Antibody Fv variants against a bacterial ribosome-associated protein

The starting design was an antibody Fv, a pair of heavy-chain and light-chain variable domains, modelled against a helix and nearby loops of a bacterial ribosome-associated protein. All structures and binding outcomes here are in silico predictions from a model, not measurements.

Target: MEKIIELKDEFIRLDQALKRGDLVQSGGHAKLLIQEGQVLVNGEVEYRRGKKLLAGDRISLNGQELLIK

Starting design: VH: EVTLKESGPALVKPTQTLTLTCTFSGFSLSESPNFVGWIRQPPGKALEWLANIYSQDAKAYNPSLKNRLTISKDTSKNQVVLTMTNMDPVDTATYYCARGEMVQFDVWGQGTMVTVSS VL: DIQMTQSPSSLSASVGDRVTITCLASEDIDNQLAWYQQKPGKAPKLLIYAASSLQSGVPSRFSGSGSGTDYTLTISSLQPEDFATYYCQQGYQLPQTFGGGTKVEIK

Here is the predicted structure of the unmutated complex.
């Protein structure tokens, strides 16, 4: 099931989105999972923990999904 | 321990499709965080990354070669297959498969030399 | 794409020398840099990951340092088995890219 992350600003960083969505325990945990190639942004592997996510972006980790709104 | 070995043809003609198989042991692609990548090295030149396949169904390709590359895996056989279409003499290189951990390749196969010529 | 520029492209050194090799990334790669050693006819071998972490089984005479765009591999006292070509590789952004290599030769 998909979780909605609502933007407070123009964007949210990938590591922050994973944390806000409760998909990771910490920023450090997010970094490890991102660098392991486990996180997809719009269906593609993303290694940049600071990737700026905009409304409409979809994030996937371990079968869990976030939609940025 | 962890090992990988490349297999495939040593000689290919221009325009043909190259198929390389990486057979590995000591780890599984059904389990995170491992992935397998392909890297090539033309004689006397630098390394060039080609593609990765991850324990999930994600794949990544070098965009300069994306339309020519296909990577797949058979986790039950511990194999990864790379297909590269429309081979050209400039594609002559040693092709390596390697296990990825994080963003680096910690164990490499011995490599297989592929020569592309008439 | 992130370009990795290594220098020097080659160097000559004697056993016991301190050797430094530099790698310049075209943009900040947040310490996501690896160093590999490659001997003729052999596959690359991982030496350093995360800019400064020593891979298991690698002698302590190898060390990595740097941050941002500038990174260095140091061999504190060159040994006969260290004559090889060395490559850096960034893992910050796909495509993963390698430096052009630095060949270390016997003087």
């Amino acid at each position: 099931m998909e979780k909605i992350i609502e933007l407070k600003d123009e964007f949210i960083r990938l590591d922050q989105a994973l944390k806000r969505g409760d998909l990771v325990q910490s920023g450090g945990h997010a970094k490890l999972l991102i660098q392991e190639g486990q996180v997809l942004v719009n269906g593609e592997v993303e290694y940049r923990r600071g990737k700026k996510l905009l409304a409409g972006d979809r994030i996937s980790l371990n079968g869990q999904e976030l939609l940025i709104k | 321990e962890v090992t990988l070995k490349e297999s495939g043809p040593a000689l290919v003609k221009p325009t043909q499709t190259l198929t390389l198989t990486c057979t590995f042991s000591g780890f599984s692609l059904s389990e995170s965080p491992n992935f397998v990548g392909w890297i090539r090295q033309p004689p006397g030149k630098a390394l060039e990354w080609l593609a990765n396949i991850y324990s999930q169904d994600a794949k990544a390709y070098n965009p300069s070669l994306k339309n020519r590359l296909t990577i797949s895996k058979d986790t039950s056989k511990n194999q990864v297959v790379l297909t590269m279409t429309n081979m050209d003499p400039v594609d002559t290189a040693t092709y390596y498969c390697a296990r990825g951990e994080m963003v680096q390749f910690d164990v490499w196969g011995q490599g297989t030399m592929v020569t592309v010529s008439s | 794409d992130i370009q990795m520029t290594q220098s020097p492209s080659s160097l000559s050194a004697s056993v016991g020398d301190r050797v430094t090799i530099t790698c310049l990334a075209s943009e900040d790669i947040d310490n996501q840099l690896a160093w590999y050693q490659q001997k003729p006819g052999k596959a690359p071998k991982l030496l350093i990951y995360a800019a400064s972490s020593l891979q298991s089984g690698v002698p302590s005479r190898f060390s990595g340092s740097g941050s941002g765009t500038d990174y260095t591999l140091t061999i504190s006292s060159l040994q006969p088995e260290d004559f090889a070509t060395y490559y850096c590789q960034q893992g910050y952004q796909l495509p993963q890219t390698f430096g052009g290599g630095t060949k270390v030769e016997i003087k």

Residues are numbered sequentially along each chain, not by an antibody scheme. Target Tyr47 sat among heavy-chain Tyr54, heavy-chain Val103 and light-chain Leu94. Heavy-chain Met102 lay along the target helix at Leu32, Gln35 and Glu36, while light-chain Gln32 hydrogen-bonded to target Gln35. Around these, heavy-chain Ser32 and Pro33 met target Gln38 and Glu36 respectively, and light-chain Tyr92 rested against target Arg48. Each mutant was built on, and compared with, the best design so far.

1. Heavy-chain A58W was predicted to impair binding. The alanine, in CDR-H2, had only grazed target Leu40 and Val45, and with tryptophan the Fv could not be placed reliably. The indole ring may have been too large for the space beside these residues, and the change was dropped.

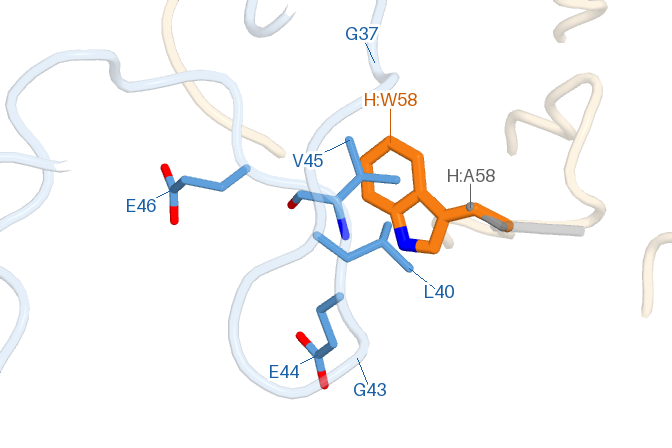
Heavy-chain A58W is overlaid on the earlier pose near target Leu40 and Val45, with the old side chain gray, the new one orange and target residues blue. Throughout, dashed lines are the polar contacts of just the one model drawn; the text counts only contacts that most of the models share.

2. Heavy-chain Q56N was predicted to be neutral. This CDR-H2 glutamine had made only a glancing contact with target Gln38, so a shorter amide perhaps had little to lose. The mutant's placement was uncertain, however, and the starting design remained the best so far.

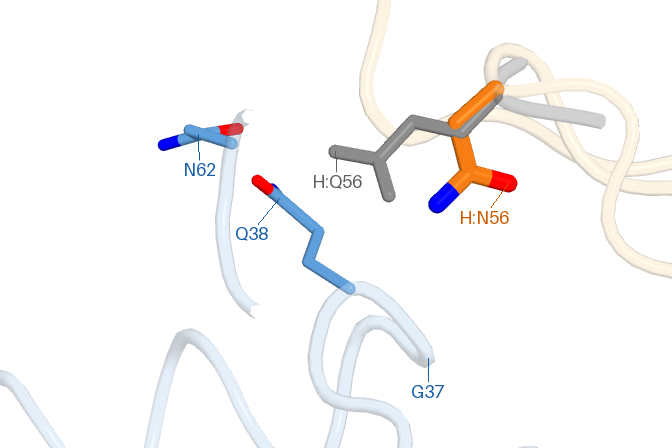
Heavy-chain Q56N is shown with target Gly37, Gln38 and Asn62.

3. Light-chain Q96F gave a predicted gain. Where the CDR-L3 glutamine had scarcely reached target Tyr47, phenylalanine packed against it. An aromatic ring probably offered the tyrosine a better nonpolar surface than a flexible amide did. The change was carried forward.

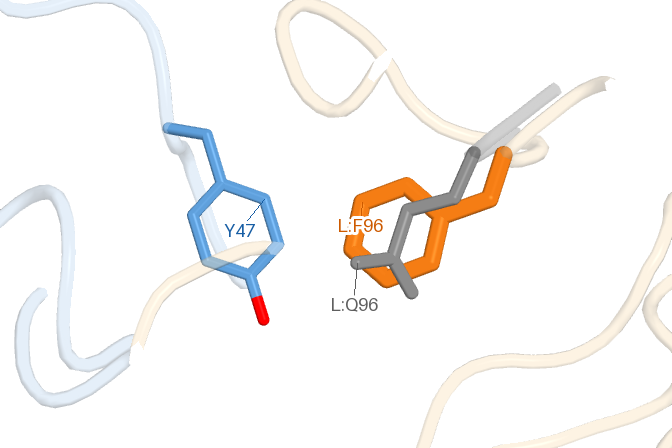
Light-chain Q96F is shown with target Tyr47.

4. Heavy-chain M102Q scored below the best design so far. The CDR-H3 methionine had stretched across target Leu32, Gln35 and Glu36, whereas the mutant had no dependable pose. Glutamine is similar in length but ends in a polar amide, which suggests that this part of the helix preferred a nonpolar partner.

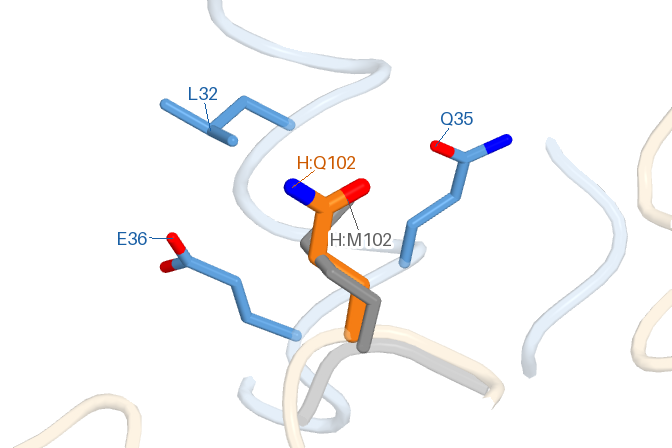
Heavy-chain M102Q appears beside target Leu32, Gln35 and Glu36.

5. Heavy-chain V103K/light-chain F96R brought a large predicted loss. Both the CDR-H3 valine and the CDR-L3 phenylalanine had lain against target Tyr47, and the valine also met target Gln35. The new contacts could not be assigned. Burying long, positively charged side chains there was plausibly costly, but the effects of the two changes could not be separated.

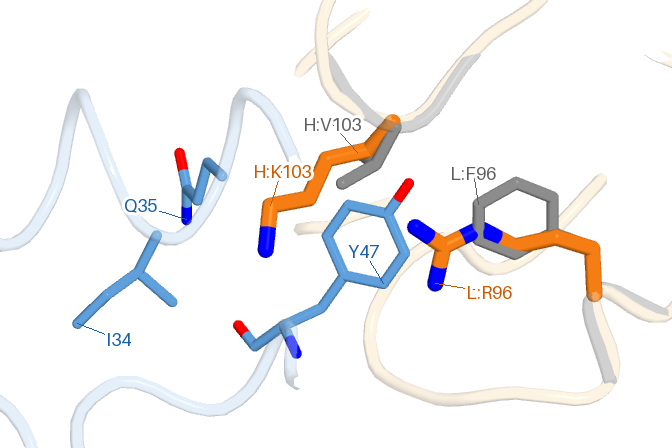
Heavy-chain V103K/light-chain F96R is overlaid on the earlier pose with target Ile34, Gln35 and Tyr47.

6. Heavy-chain A58V/light-chain G91D was predicted to impair binding severely. The alanine had lightly touched target Leu40 and Val45, and the CDR-L3 glycine had just reached target Tyr47. No trustworthy arrangement emerged for the mutant. A branched valine might have crowded its site, or aspartate might have put bulk and charge where only glycine fitted.

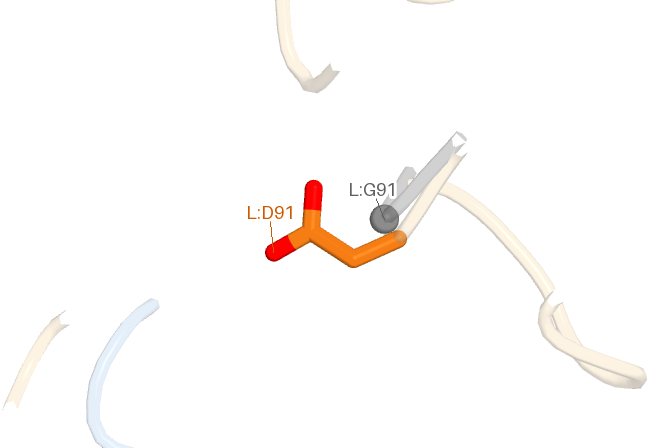
Light-chain G91D is overlaid on the earlier pose, with no target residue near enough to draw.

7. Heavy-chain Q56R was predicted to be strongly deleterious. In the best design so far, this glutamine now formed a hydrogen bond to the backbone of target Gly37. The arginine mutant could not be positioned with confidence. Since asparagine had been tolerated earlier, arginine's length or charge may have been the difficulty.

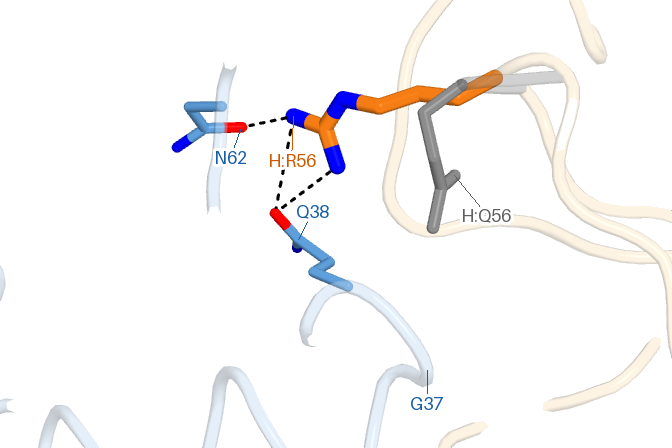
Heavy-chain Q56R appears with target Gly37, Gln38 and Asn62.

8. Heavy-chain E101R was predicted to improve binding. Neither glutamate nor arginine at this CDR-H3 position made a persistent contact with the target, so the contacts did not explain the gain. Reversing the charge could have affected loop shape or longer-range electrostatics. The change was kept alongside light-chain Q96F.

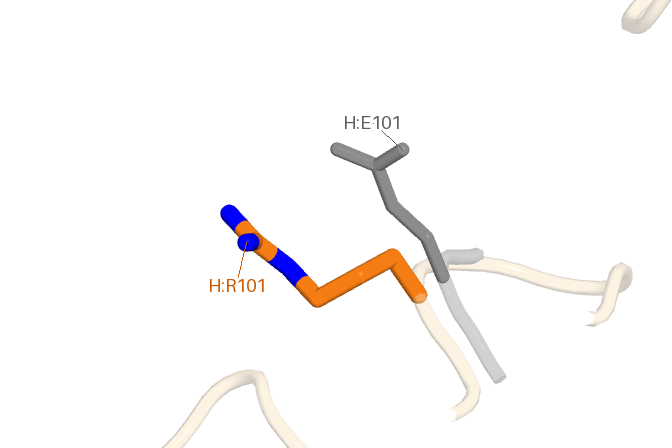
Heavy-chain E101R is shown with no target residue close enough to include.

9. Heavy-chain Y54F scored far below the best design so far. The CDR-H2 tyrosine had rested on target Val45 and hydrogen-bonded to target Tyr47. Phenylalanine keeps the ring and lacks only the hydroxyl, yet the mutant's pose was unresolved. This pointed to the hydrogen bond as an important anchor.

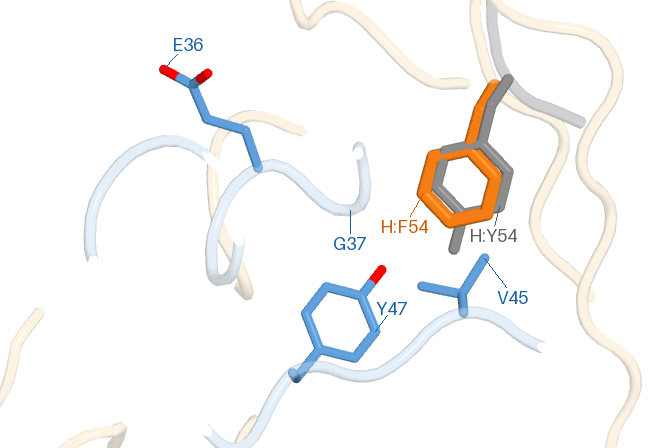
Heavy-chain Y54F is shown among target Glu36, Gly37, Val45 and Tyr47.

10. Heavy-chain M102L produced a large predicted loss. Leucine still met target Gln35 and Glu36 but no longer reached target Leu32. Nonpolar character alone was apparently insufficient. Taken with the glutamine mutant, this suggested that the helix was best matched by a side chain that was at once long, unbranched and nonpolar.

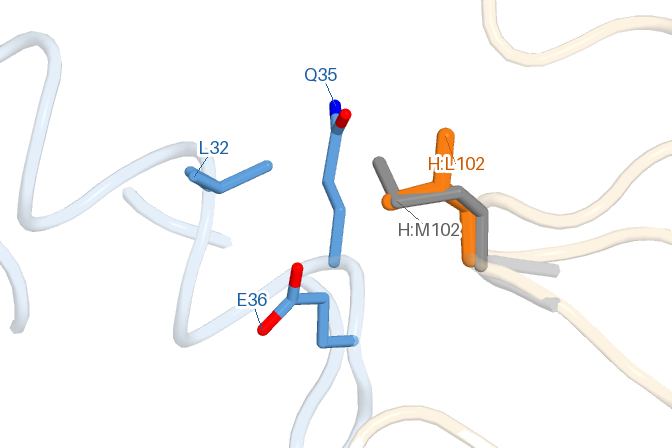
Heavy-chain M102L appears beside target Leu32, Gln35 and Glu36.

11. Light-chain Q32A was predicted to impair binding greatly. The CDR-L1 glutamine had both packed against target Gln35 and hydrogen-bonded to it. A methyl group can form no such bond and has little reach, which may explain the loss, although the mutant gave no reliable structure to inspect.

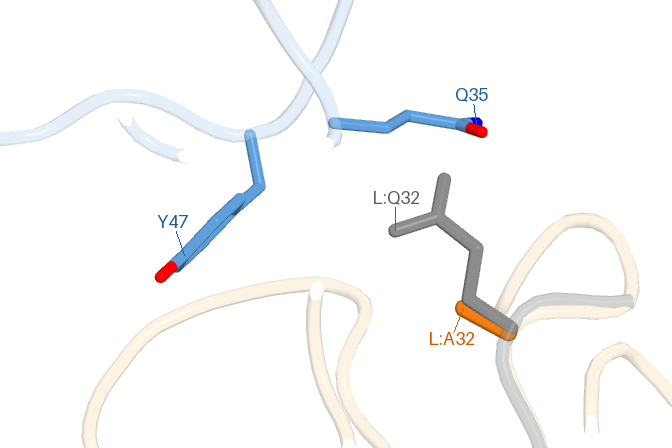
Light-chain Q32A is overlaid on the earlier pose with target Gln35 and Tyr47.

12. Heavy-chain S32G/light-chain Q32M scored far below the best design so far. In CDR-H1, glycine gave up the hydrogen bond that serine had been making to target Gln38. The new methionine stayed against target Gln35 without glutamine's hydrogen bond, and heavy-chain Met102 lost touch with target Leu32. The missing polar bonds were a likely cause, though neither change could be blamed alone.

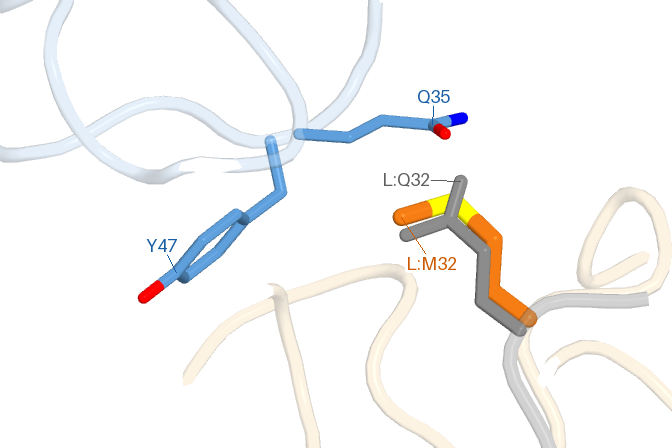
Light-chain Q32M is shown with target Gln35 and Tyr47.

13. Heavy-chain S32K/V103P gave a large predicted gain. Serine had hydrogen-bonded to target Gln38, whereas the longer lysine lay along that residue and bonded to target Asn62. Valine had by this stage contacted only target Tyr47, while proline met target Gln35 as well and may have stiffened CDR-H3. The gain came even though heavy-chain Met102 left target Leu32. Both changes were carried forward, their separate contributions unknown.

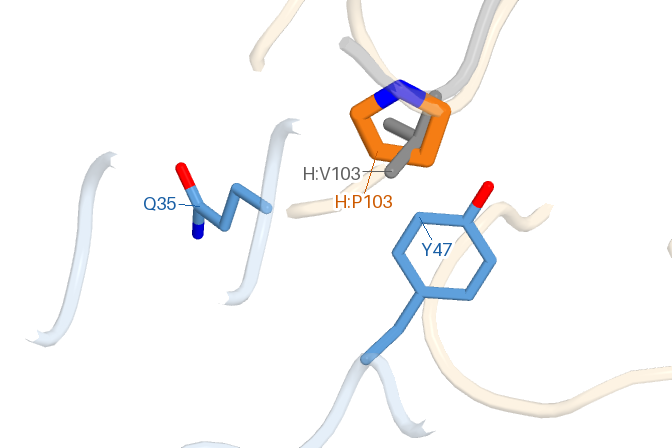
Heavy-chain V103P is shown with target Gln35 and Tyr47.

14. Light-chain L94G was predicted to be highly deleterious. The CDR-L3 leucine had pressed against target Tyr47, and glycine made no lasting contact. Elsewhere, heavy-chain Met102 lost target Glu36, heavy-chain Pro103 lost target Gln35, and light-chain Gln32 lost its hydrogen bond to that same glutamine. The leucine therefore seemed to help seat the wider interface.

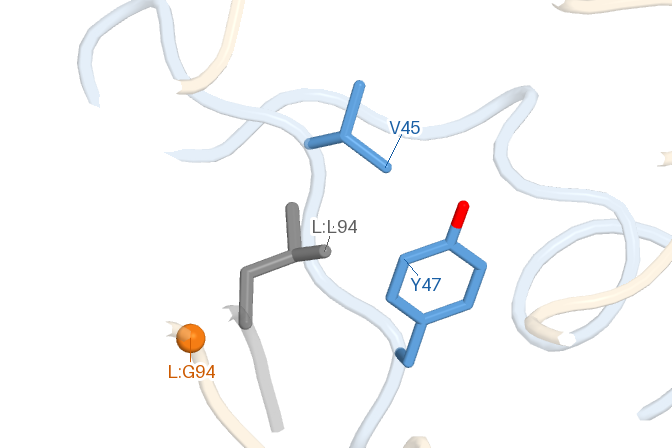
Light-chain L94G appears with target Val45 and Tyr47.

15. Heavy-chain P103T led to a predicted loss. Threonine kept proline's contact with target Tyr47 but not with target Gln35, and heavy-chain Pro33 came away from target Glu36. Heavy-chain Met102 regained target Leu32, which was not enough to compensate. Proline's ring probably held the loop in a more suitable shape.

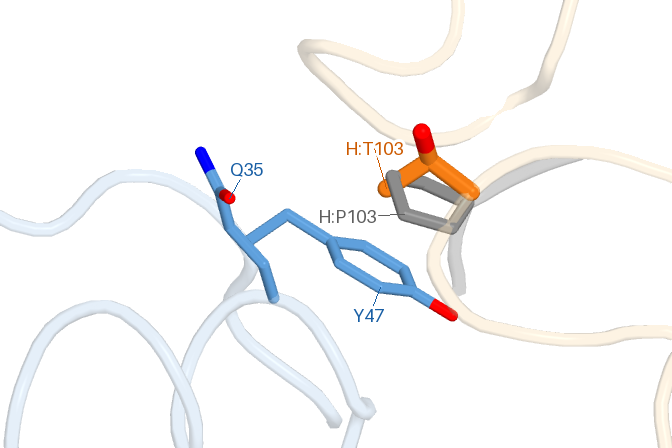
Heavy-chain P103T is shown with target Gln35 and Tyr47.

16. Light-chain D30G scored about level with the best design so far. The CDR-L1 aspartate had only brushed target Arg49, and glycine had no consistent partner. Despite their opposite charges, the aspartate and arginine appeared to contribute little as a pair. The change was not adopted.

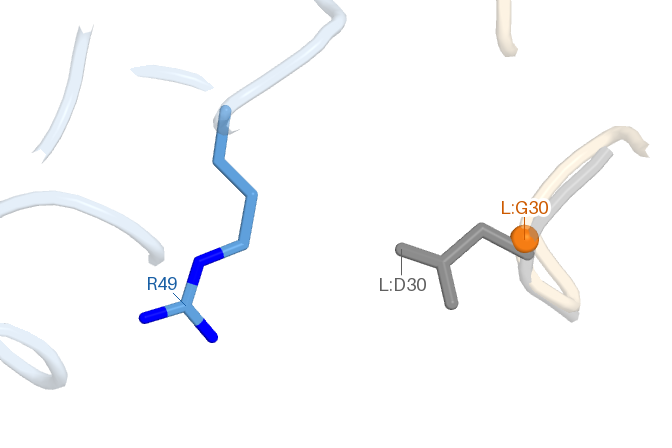
Light-chain D30G appears with target Arg49.

17. Heavy-chain Q56N/light-chain F96Y was predicted to impair binding sharply. Glutamine had bonded to the backbone of target Gly37 and phenylalanine had packed against target Tyr47, but the mutant's contacts were uncertain. The earlier neutral result for heavy-chain Q56N cast suspicion on the added hydroxyl. That result predated the backbone bond, however, so the shorter amide could also have mattered here.

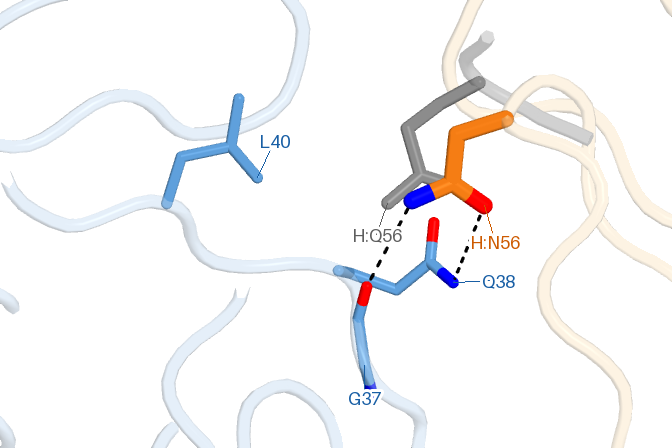
Heavy-chain Q56N is shown with target Gly37, Gln38 and Leu40.

18. Heavy-chain K32I/P33Y resulted in a large predicted loss. Isoleucine stayed against target Gln38 but could not hydrogen-bond to target Asn62. Tyrosine only skimmed target Glu36 and Gln38, where proline had sat closely against the glutamate. Light-chain Gln93 picked up target Arg48 while heavy-chain Ala58 lost its packing with target Leu40, suggesting that one or both CDR-H1 changes had shifted the Fv.

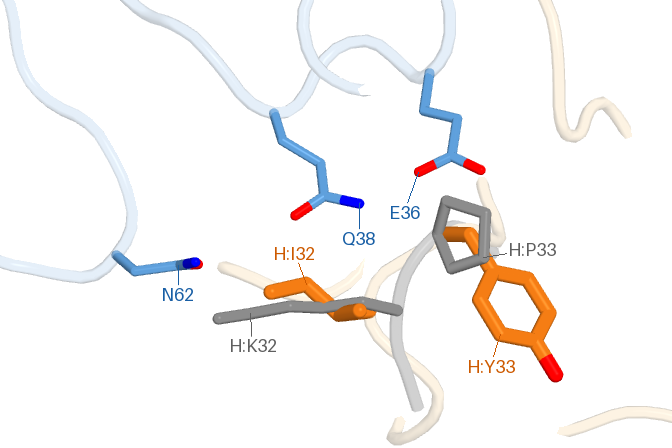
Heavy-chain K32I/P33Y appears with target Glu36, Gln38 and Asn62.

The best design overall was mutant 13, which scored far above the start. It carried heavy-chain S32K/E101R/V103P and light-chain Q96F, and its interface was modelled with confidence.

Final design: VH: EVTLKESGPALVKPTQTLTLTCTFSGFSLSEKPNFVGWIRQPPGKALEWLANIYSQDAKAYNPSLKNRLTISKDTSKNQVVLTMTNMDPVDTATYYCARGRMPQFDVWGQGTMVTVSS VL: DIQMTQSPSSLSASVGDRVTITCLASEDIDNQLAWYQQKPGKAPKLLIYAASSLQSGVPSRFSGSGSGTDYTLTISSLQPEDFATYYCQQGYQLPFTFGGGTKVEIK

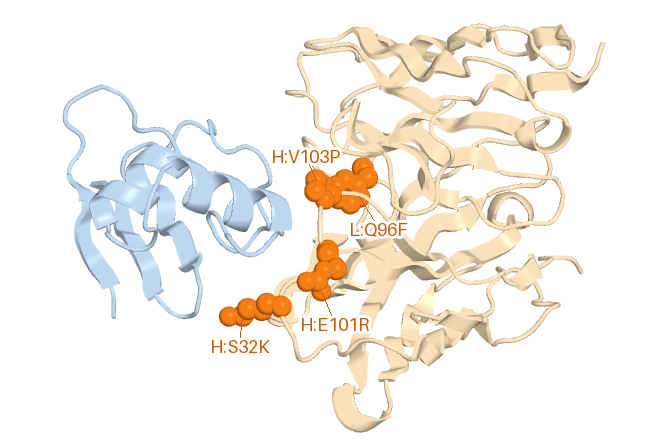
The whole final complex is shown with the target pale blue, the binder pale orange and the side chains that differ from the start as orange spheres.

The predictions favored a binder that gripped target Tyr47 and Gln35 through both packing and hydrogen bonds. Around target Tyr47, this meant an aromatic ring at light-chain Phe96, an aliphatic side chain at light-chain Leu94 and the hydroxyl of heavy-chain Tyr54. Along the helix, it meant the amide of light-chain Gln32 for target Gln35, and the flexible, nonpolar heavy-chain Met102 across target Gln35 and Glu36. The compact ring of heavy-chain Pro103 bridged the two sites, and contact with target Leu32 was not required.

At the edge of the site, the favored design had a long hydrogen-bond donor, heavy-chain Lys32, reaching target Asn62, with heavy-chain Pro33 against target Glu36. It kept heavy-chain Gln56 for the backbone of target Gly37 and the small heavy-chain Ala58 beside target Leu40. Arginine was preferred to glutamate at heavy-chain position 101, for reasons the contacts did not reveal.

The predictions disfavored great bulk at heavy-chain position 58, arginine at heavy-chain position 56 and, judging only from paired changes, new charges around target Tyr47. They also argued against trimming the side chains that held target Tyr47 and Gln35, or assuming that a similar residue would serve: even heavy-chain Y54F and M102L each carried a large predicted loss.